# Side-chain recognition between a nanobody and a putative Xre family regulator

The starting design was a 122-residue nanobody modelled against a putative Xre family transcriptional regulator from Bacillaceae. All structures and binding outcomes described here were computed, not measured.

Target sequence: MSSIGNTIKTAREMLHMTQEELAQKVRVGTQTIEKYESGEQMPSTQTIMKLSTVLDIPASELLQHQVHTNSAPTNL

Starting nanobody, numbered sequentially rather than by an antibody scheme: QVQLQESGGGLVQAGGSLRLSCAASGNIRSIRASGWYRQAPGKERELVAGITSGGDTKYADSVKGRFTISRDNAKNTVYLQMNSLKPEDTAVYYCAVLARLRDSGGRGSLYWGQGTQVTVSS

Co-folded model of the target and the binder:
């Protein structure tokens, strides 16, 4: 249900990156990535900027919990 | 703007095959990764298969050996060949694409299709 955590997890999975690899690239612990993805911990603004670069997702999308859908209007 | 159109779903008997297609259209500079997720009722959406721009593929353990992801870069289309289908494969299958737009200065974004129902009867 956490949309920032789900977005991080989805982008990481699609890039075939392990949680350990993402942790190394943003310079946090692997357990911290687990907490970001589960929603137990919110990343700082500085970490969000690193995640944006590493995952190729705009920081605004991470902050706003937006996941683009293909004009599908309504099965929310 | 990117639009993803899934096709190829439907009803099939156990042991059968289906081929899903996902055609991406819009102002796309590049596709960095594509994949298929599925969601059965009452379950969380899960990655089924993914392929990166470098050609690396990944599969969920439950589908390994039965499903094959492939792509046609000229058509911006990703495919999922699903063989030896089982009732537990029943789900809505979603295409997901991490794409960069021509007009966004190279920014990526994550796009989802509307989903296509796959139903495997016993």
């Amino acid at each position: 249900m956490s949309s920032i955590g789900n977005t991080i997890k989805t982008a990481r999975e699609m890039l075939h990156m392990t949680q350990e690899e993402l942790a190394q690239k943003v310079r946090v612990g692997t357990q911290t990535i687990e907490k970001y993805e589960s929603g137990e911990q919110m990343p700082s603004t500085q970490t969000i900027m690193k995640l944006s670069t590493v995952l190729d997702i705009p920081a605004s999308e991470l902050l706003q919990h937006q996941v683009h859908t293909n004009s599908a209007p309504t099965n929310l | 703007q990117v639009q993803l159109q899934e096709s190829g779903g439907g009803l099939v008997q156990a042991g059968g095959s289906l081929r899903l297609s996902c055609a991406a259209s819009g102002n796309i500079r590049s596709i960095r990764a594509s994949g298929w997720y599925r969601q059965a009722p009452g379950k969380e959406r899960e990655l089924v298969a993914g392929i990166t721009s470098g050609g690396d593929t990944k599969y969920a353990d439950s589908v390994k050996g039965r499903f094959t992801i492939s792509r046609d870069n000229a058509k911006n289309t990703v495919y999922l060949q699903m063989n030896s289908l089982k009732p537990e494969d029943t789900a809505v299958y979603y295409c997901a694409v991490l794409a960069r737009l021509r007009d966004s200065g190279g920014r990526g974004s994550l796009y989802w299709g509307q989903g296509t129902q796959v139903t495997v009867s016993s």

The nanobody lay across the target's helical Thr10, Glu13, Met14 and Leu15 and the loop residue His16. Its Ala33, Ala96, Leu98 and Leu110 gathered around Met14 and Leu15, while framework Tyr37 hydrogen-bonded to Glu13. Binder Arg32 and Arg100 formed salt bridges with Asp56 in another target loop. Each round altered the parent, meaning the best design so far.

1. In p.Thr52Ile/p.Gly108Val, the replaced CDR2 threonine had rested on target Leu15 and His16, and the CDR3 glycine had grazed target Asp56, Ile57 and Pro58. The pair was predicted to be beneficial and became the parent. Ile52 kept the threonine's partners, while Val108 packed against target Asp56 and Ile57 and made a backbone-to-backbone hydrogen bond with Asp56. Added nonpolar surface may have helped at either site.

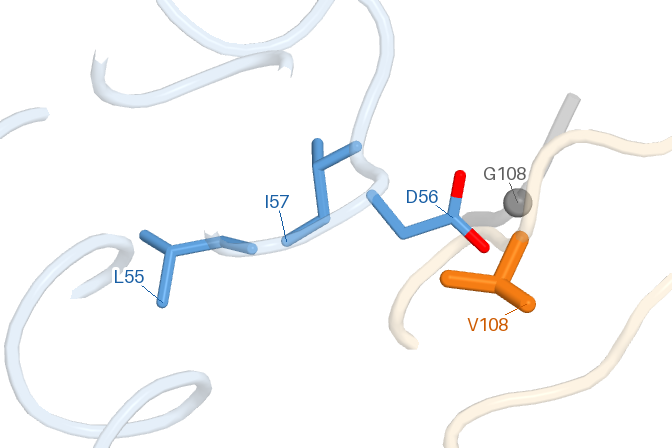
The site of p.Gly108Val beside target Leu55, Asp56 and Ile57, with the old side chain gray, the new one orange and target residues blue. In every panel, a dashed line is a polar contact in that particular model; the text goes by what most predictions agree on, which may be fewer bonds.

2. The substitution p.Leu110Asn replaced a CDR3 leucine lying against target Thr10. It underperformed in silico by a wide margin. Asn110 still reached Thr10, but binder Asp56 lost a hydrogen bond to target His16. An amide is costly to strip of water, so this site probably needed the leucine's hydrocarbon surface.

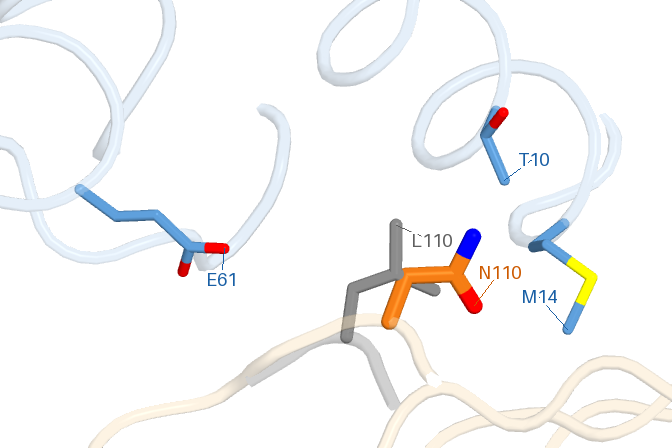
The site of p.Leu110Asn with target Thr10, Met14 and Glu61.

3. Next came p.Arg102Tyr/p.Ser109Tyr in CDR3, where the arginine had no lasting partner and the serine hydrogen-bonded to target Glu61. The prediction was neutral, and the parent stayed. Tyr102 also found no partner, while Tyr109 exchanged the hydrogen bond for packing on target Pro58, perhaps an even trade.

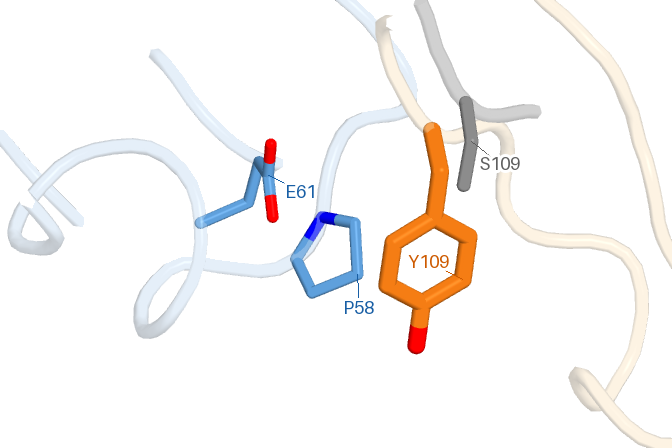
The site of p.Ser109Tyr with target Pro58 and Glu61.

4. With p.Lys58Ala/p.Val108Asn, the binder gave up a CDR2 lysine touching target His16 and the valine against target Asp56 and Ile57. No appreciable change was predicted, so neither was kept. Ala58 still touched His16. Asn108 preserved the backbone bond and added hydrogen bonds to target Asp56, which may have offset the lost nonpolar packing.

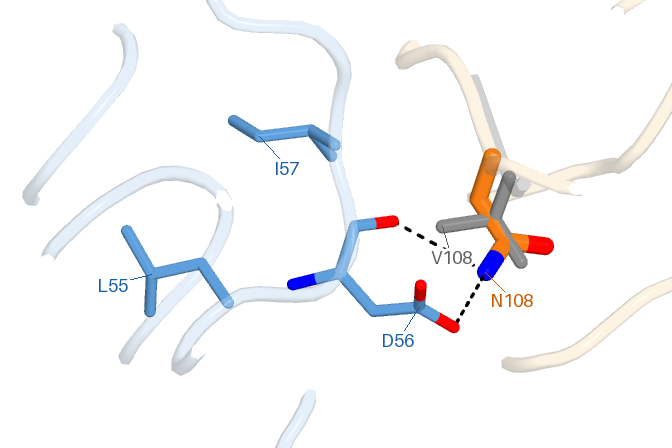
The site of p.Val108Asn with target Leu55, Asp56 and Ile57.

5. The pair p.Arg100Asn/p.Arg107Val removed CDR3 arginines. Arg100 had paired with target Asp56, while Arg107 had hydrogen-bonded to target Ser52 and the Ile57 backbone and leaned on Pro58. This was expected to hurt. Asn100 had no steady partner, Val107 retained only Pro58, and binder Val108 lost its hold on Asp56. The long, charged arginines probably anchored the loop, though their separate shares were unresolved.

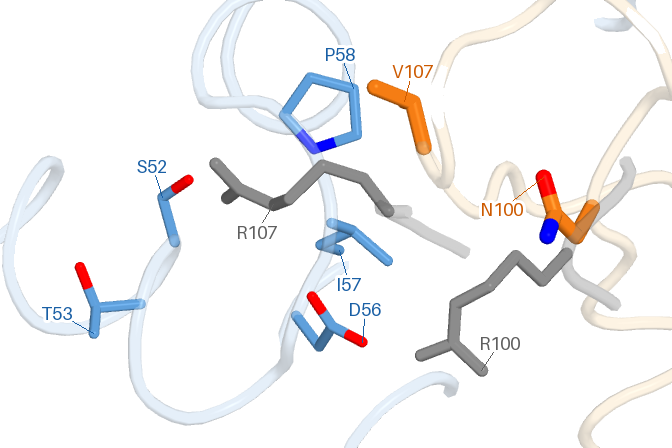
The sites of p.Arg100Asn/p.Arg107Val with target Ser52, Asp56, Ile57 and Pro58.

6. In p.Gly50Ala/p.Leu110Asp, the CDR2 glycine had scarcely reached target His16, and the leucine had covered target Thr10. The variant was predicted to be strongly deleterious. The nanobody shifted, with Ala50 meeting target Met14 and Asp110 meeting Asn6 and Thr10, while binder Tyr37 left Thr10 and Ile52 left His16. As in round 2, polarity at 110 was a plausible cause, although the alanine may have contributed.

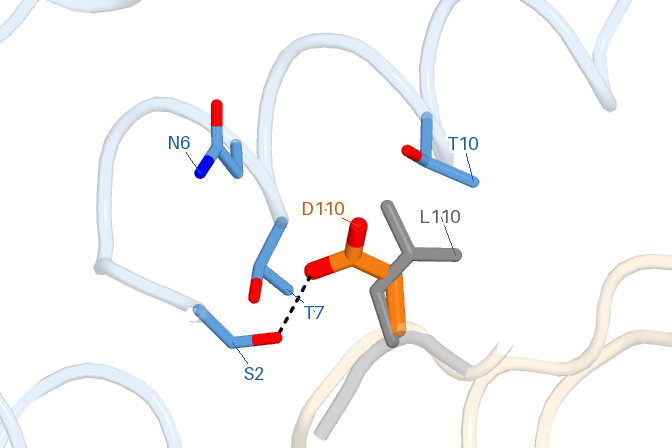
The site of p.Leu110Asp with target Asn6, Thr7 and Thr10, the old binder laid onto the new pose.

7. The substitution p.Ala33Pro altered a CDR1 alanine nestled against target Met14. It was expected to hurt severely. No reliable binding arrangement emerged, so new contacts could not be assigned. Proline adds bulk, restricts the backbone and lacks an amide hydrogen, any of which might have disturbed a close fit.

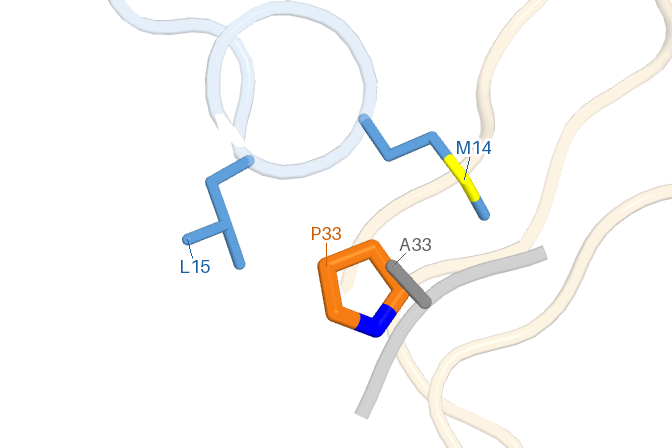
The site of p.Ala33Pro with target Met14 and Leu15, the variant laid onto the earlier design's pose.

8. Within CDR2, p.Gly50Leu/p.Ile52Gln replaced the glycine near target His16 and the isoleucine on Leu15 and His16. The pair underperformed in silico. Leu50 reached target Glu13 and Met14, and Gln52 hydrogen-bonded to His16 and the Met14 backbone but left Leu15. Binder Tyr37 lost Met14 and Leu47 lost Glu13, suggesting that the new contacts came at the expense of established ones.

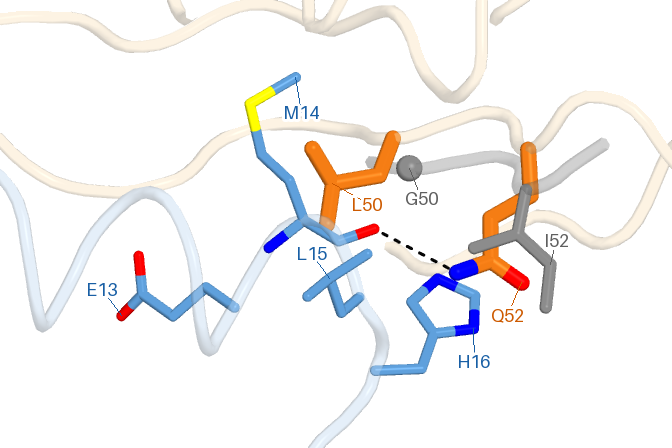
The sites of p.Gly50Leu/p.Ile52Gln with target Glu13, Met14, Leu15 and His16.

9. The combination p.Ala33Pro/p.Leu98Ile changed the alanine on target Met14 and a CDR3 leucine spanning Met14 and Leu15. The predicted effect was strongly deleterious, and again the model could not place the nanobody with confidence. Proline alone had done as much, so little could be learned about Ile98.

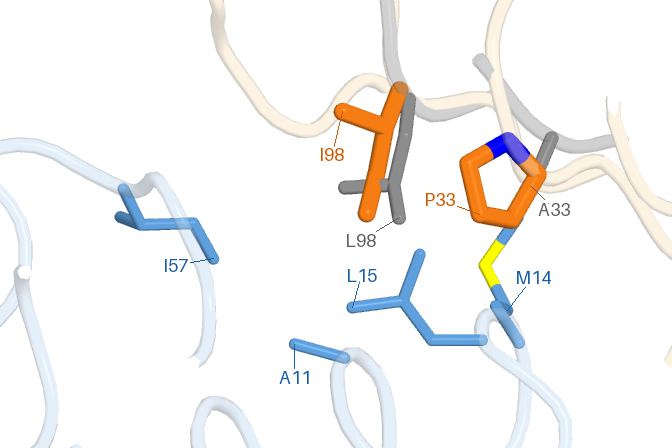
The sites of p.Ala33Pro/p.Leu98Ile with target Ala11, Met14, Leu15 and Ile57, the variant laid onto the earlier design's pose.

10. In p.Arg107Ile/p.Val108Phe, the outgoing arginine had bonded to target Ser52 and Ile57, and the valine had held target Asp56 and Ile57. The variant fell far below the parent in silico. Ile107 kept only Pro58, Phe108 merely brushed the target loop, and binder Arg100 lost its salt bridge. Missing hydrogen bonds, an ill-fitting ring or both could have been responsible.

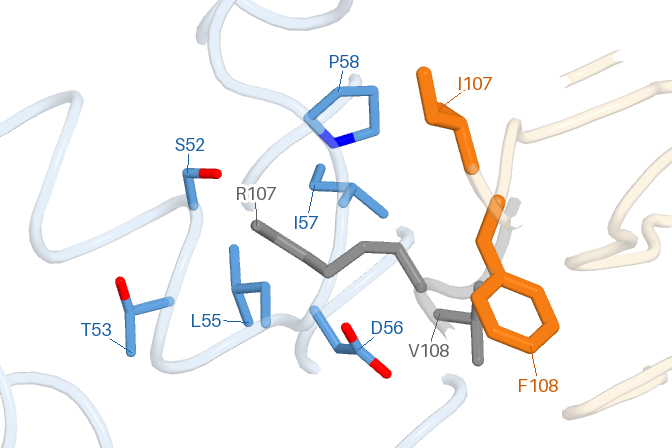
The sites of p.Arg107Ile/p.Val108Phe with target Ser52, Asp56, Ile57 and Pro58.

11. The substitution p.Val108Leu lengthened the side chain lying on target Asp56 and Ile57. It outperformed the parent in silico and replaced it. Leu108 kept the backbone bond and packing with Asp56, though not the Ile57 contact, and binder Arg107 now also packed on that aspartate. A flexible aliphatic chain may have seated this stretch of CDR3 more comfortably.

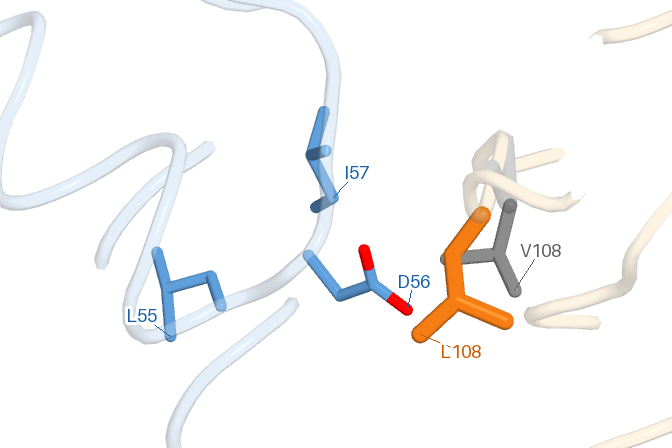
The site of p.Val108Leu with target Leu55, Asp56 and Ile57.

12. In CDR2, p.Gly54Asp placed a charge where the glycine had no stable target contact. It was predicted to be neutral and was not retained. Asp54 likewise engaged nothing, presumably remaining in solvent.

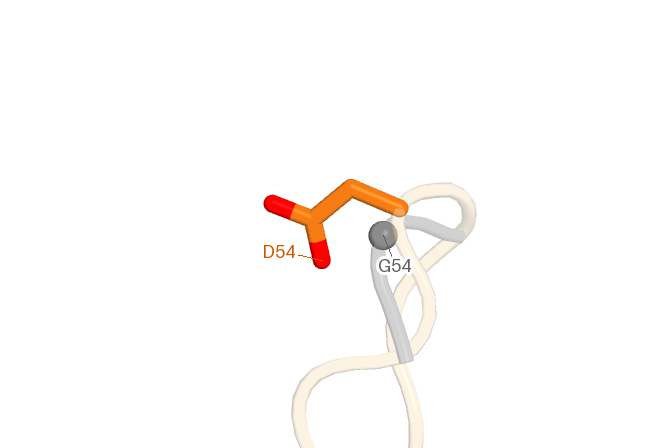
The site of p.Gly54Asp, with no target residue close enough to be drawn.

13. The pair p.Ala33Val/p.Lys58Thr introduced branched side chains where the alanine had touched target Met14 and the lysine target His16. It was expected to hurt considerably. Both contacts persisted, but binder Ile52 lost Leu15 and Arg107 lost its packing on target Asp56. Since Ala58 had appeared in a neutral pair and Pro33 had been damaging alone, crowding at 33 was the likelier, though unproven, explanation.

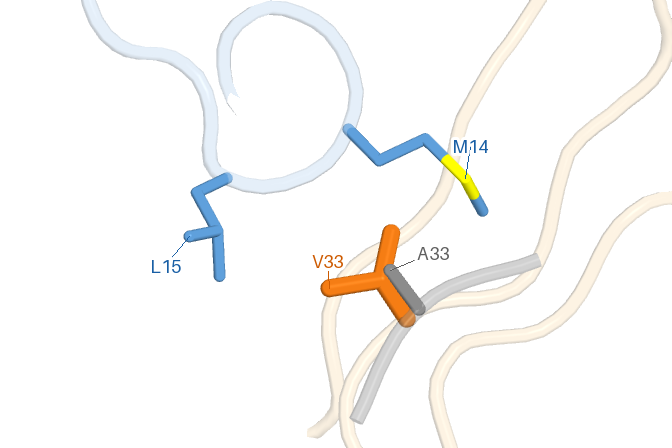
The site of p.Ala33Val with target Met14 and Leu15.

14. In p.Ile52Leu/p.Arg107Tyr, the isoleucine had covered target Leu15 and His16. The arginine had hydrogen-bonded to target Ser52 and Ile57, touched Pro58 and by now formed a salt bridge with Asp56. The prediction was deleterious. Leu52 kept the same partners, whereas Tyr107 only packed against Ile57 and Pro58. Loss of the arginine's polar network would fit rounds 5 and 10, although 107 was never changed alone.

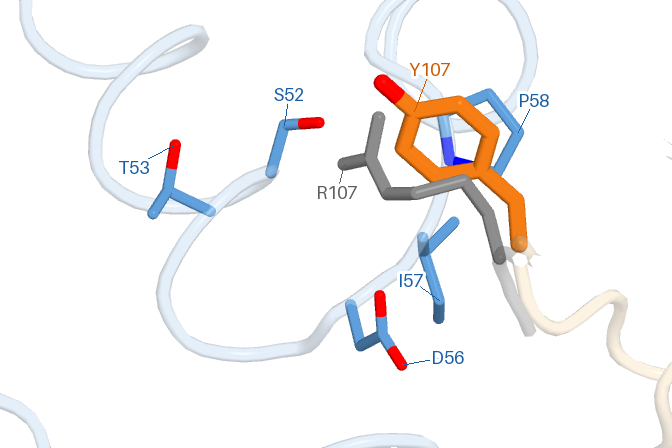
The site of p.Arg107Tyr with target Ser52, Asp56, Ile57 and Pro58.

15. With p.Arg32Glu/p.Ser109Tyr, the binder exchanged a CDR1 arginine resting on target Leu15 and the serine bonded to target Glu61. The pair was expected to help and became the parent. Glu32 made only glancing contact with Leu15, Tyr109 lay on target Pro58 and Glu61, and binder Leu98 gained target Ala11. The broad ring may have added useful surface, but it had belonged to a neutral pair in round 3, so Glu32 or the altered parent may have mattered too.

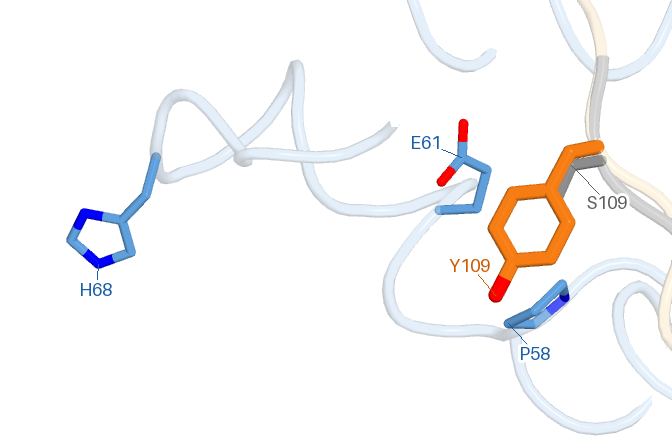
The site of p.Ser109Tyr with target Pro58, Glu61 and His68.

16. The pair p.Ile51Leu/p.Leu98Tyr replaced a CDR2 isoleucine at the fringe of target His16 and the leucine against target Ala11, Met14 and Leu15. It underperformed markedly in silico. Leu51 remained peripheral, while Tyr98 additionally reached target Ile57 and hydrogen-bonded to the Leu55 backbone. The nanobody moved, however, losing the packing of its Leu47 on Glu13 and Arg107 on Asp56. The ring was possibly too large for the site.

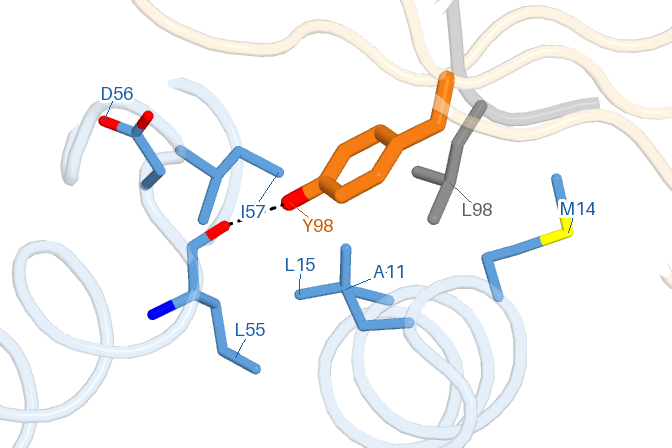
The site of p.Leu98Tyr with target Ala11, Met14, Leu15, Leu55 and Ile57.

17. In p.Leu98Phe/p.Arg100Gln, the same leucine was exchanged along with the arginine paired to target Asp56. A heavily deleterious effect was predicted. Phe98 extended to target Ile57, Gln100 found no lasting partner, and the binder again shifted. Aromatic bulk at 98 was a recurring suspect, but the missing salt bridge could also have counted.

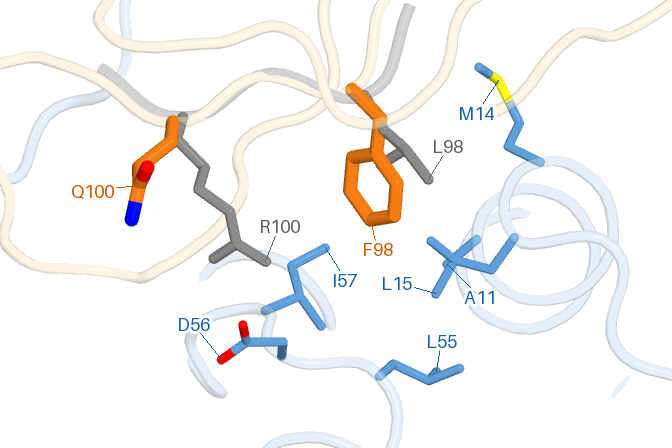
The sites of p.Leu98Phe/p.Arg100Gln with target Ala11, Met14, Leu15, Asp56 and Ile57.

18. The substitution p.Ala96Thr enlarged a CDR3 alanine touching target Met14. It performed on a par with the parent in silico and was not adopted. Thr96 maintained the contact, suggesting room for a slightly larger side chain but no advantage.

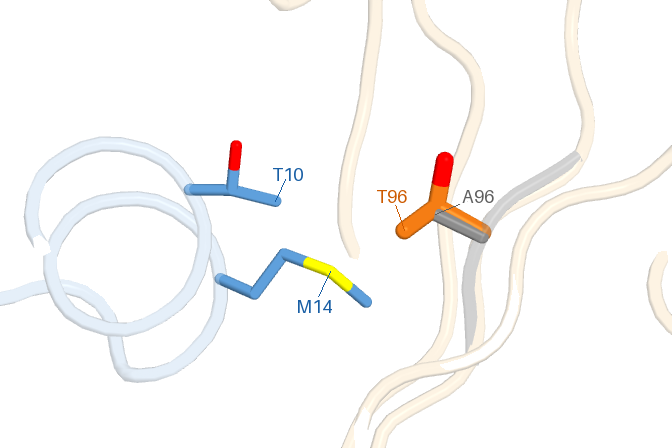
The site of p.Ala96Thr with target Thr10 and Met14.

The best design was that of round 15, carrying p.Arg32Glu/p.Thr52Ile/p.Gly108Leu/p.Ser109Tyr. It far outperformed the start in silico, and its interface was predicted with confidence.

Final sequence: QVQLQESGGGLVQAGGSLRLSCAASGNIRSIEASGWYRQAPGKERELVAGIISGGDTKYADSVKGRFTISRDNAKNTVYLQMNSLKPEDTAVYYCAVLARLRDSGGRLYLYWGQGTQVTVSS

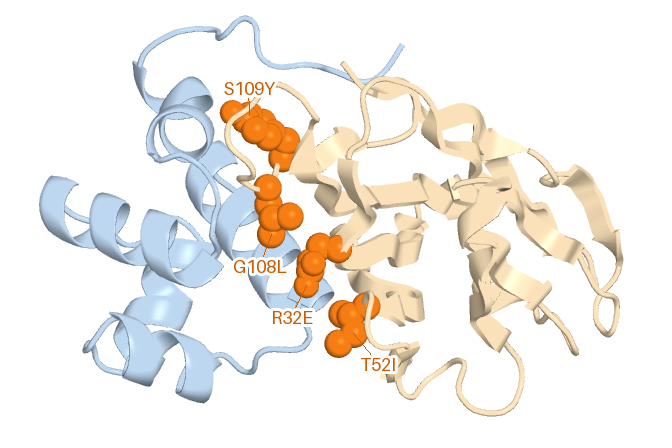
The whole final complex, with the target pale blue, the binder pale orange and side chains differing from the start as orange spheres.

The predictions favored a close, largely nonpolar fit over the target's Thr10 to His16. In the binder, this meant a small Ala33 against Met14, Leu98 across Ala11, Met14 and Leu15, Ile52 on Leu15 and His16, and Leu110 on Thr10, supported by framework Tyr37, Leu47 and Trp112.

Around target Asp56, they favored charge and hydrogen bonding from binder Arg100 and Arg107, with Leu108 supplying aliphatic packing and a backbone bond. Tyr109 was accommodated over target Pro58 and Glu61, while binder positions 54, 96 and 102 tolerated the changes tried.

The clearest things to avoid were proline at 33 and a polar side chain at 110. On the weaker evidence of paired substitutions, the predictions also disfavored valine at 33, enlargement of Gly50, aromatic rings at 98 or 108, and loss of either Arg100 or Arg107. Extra contacts did not rescue variants that displaced the existing fit.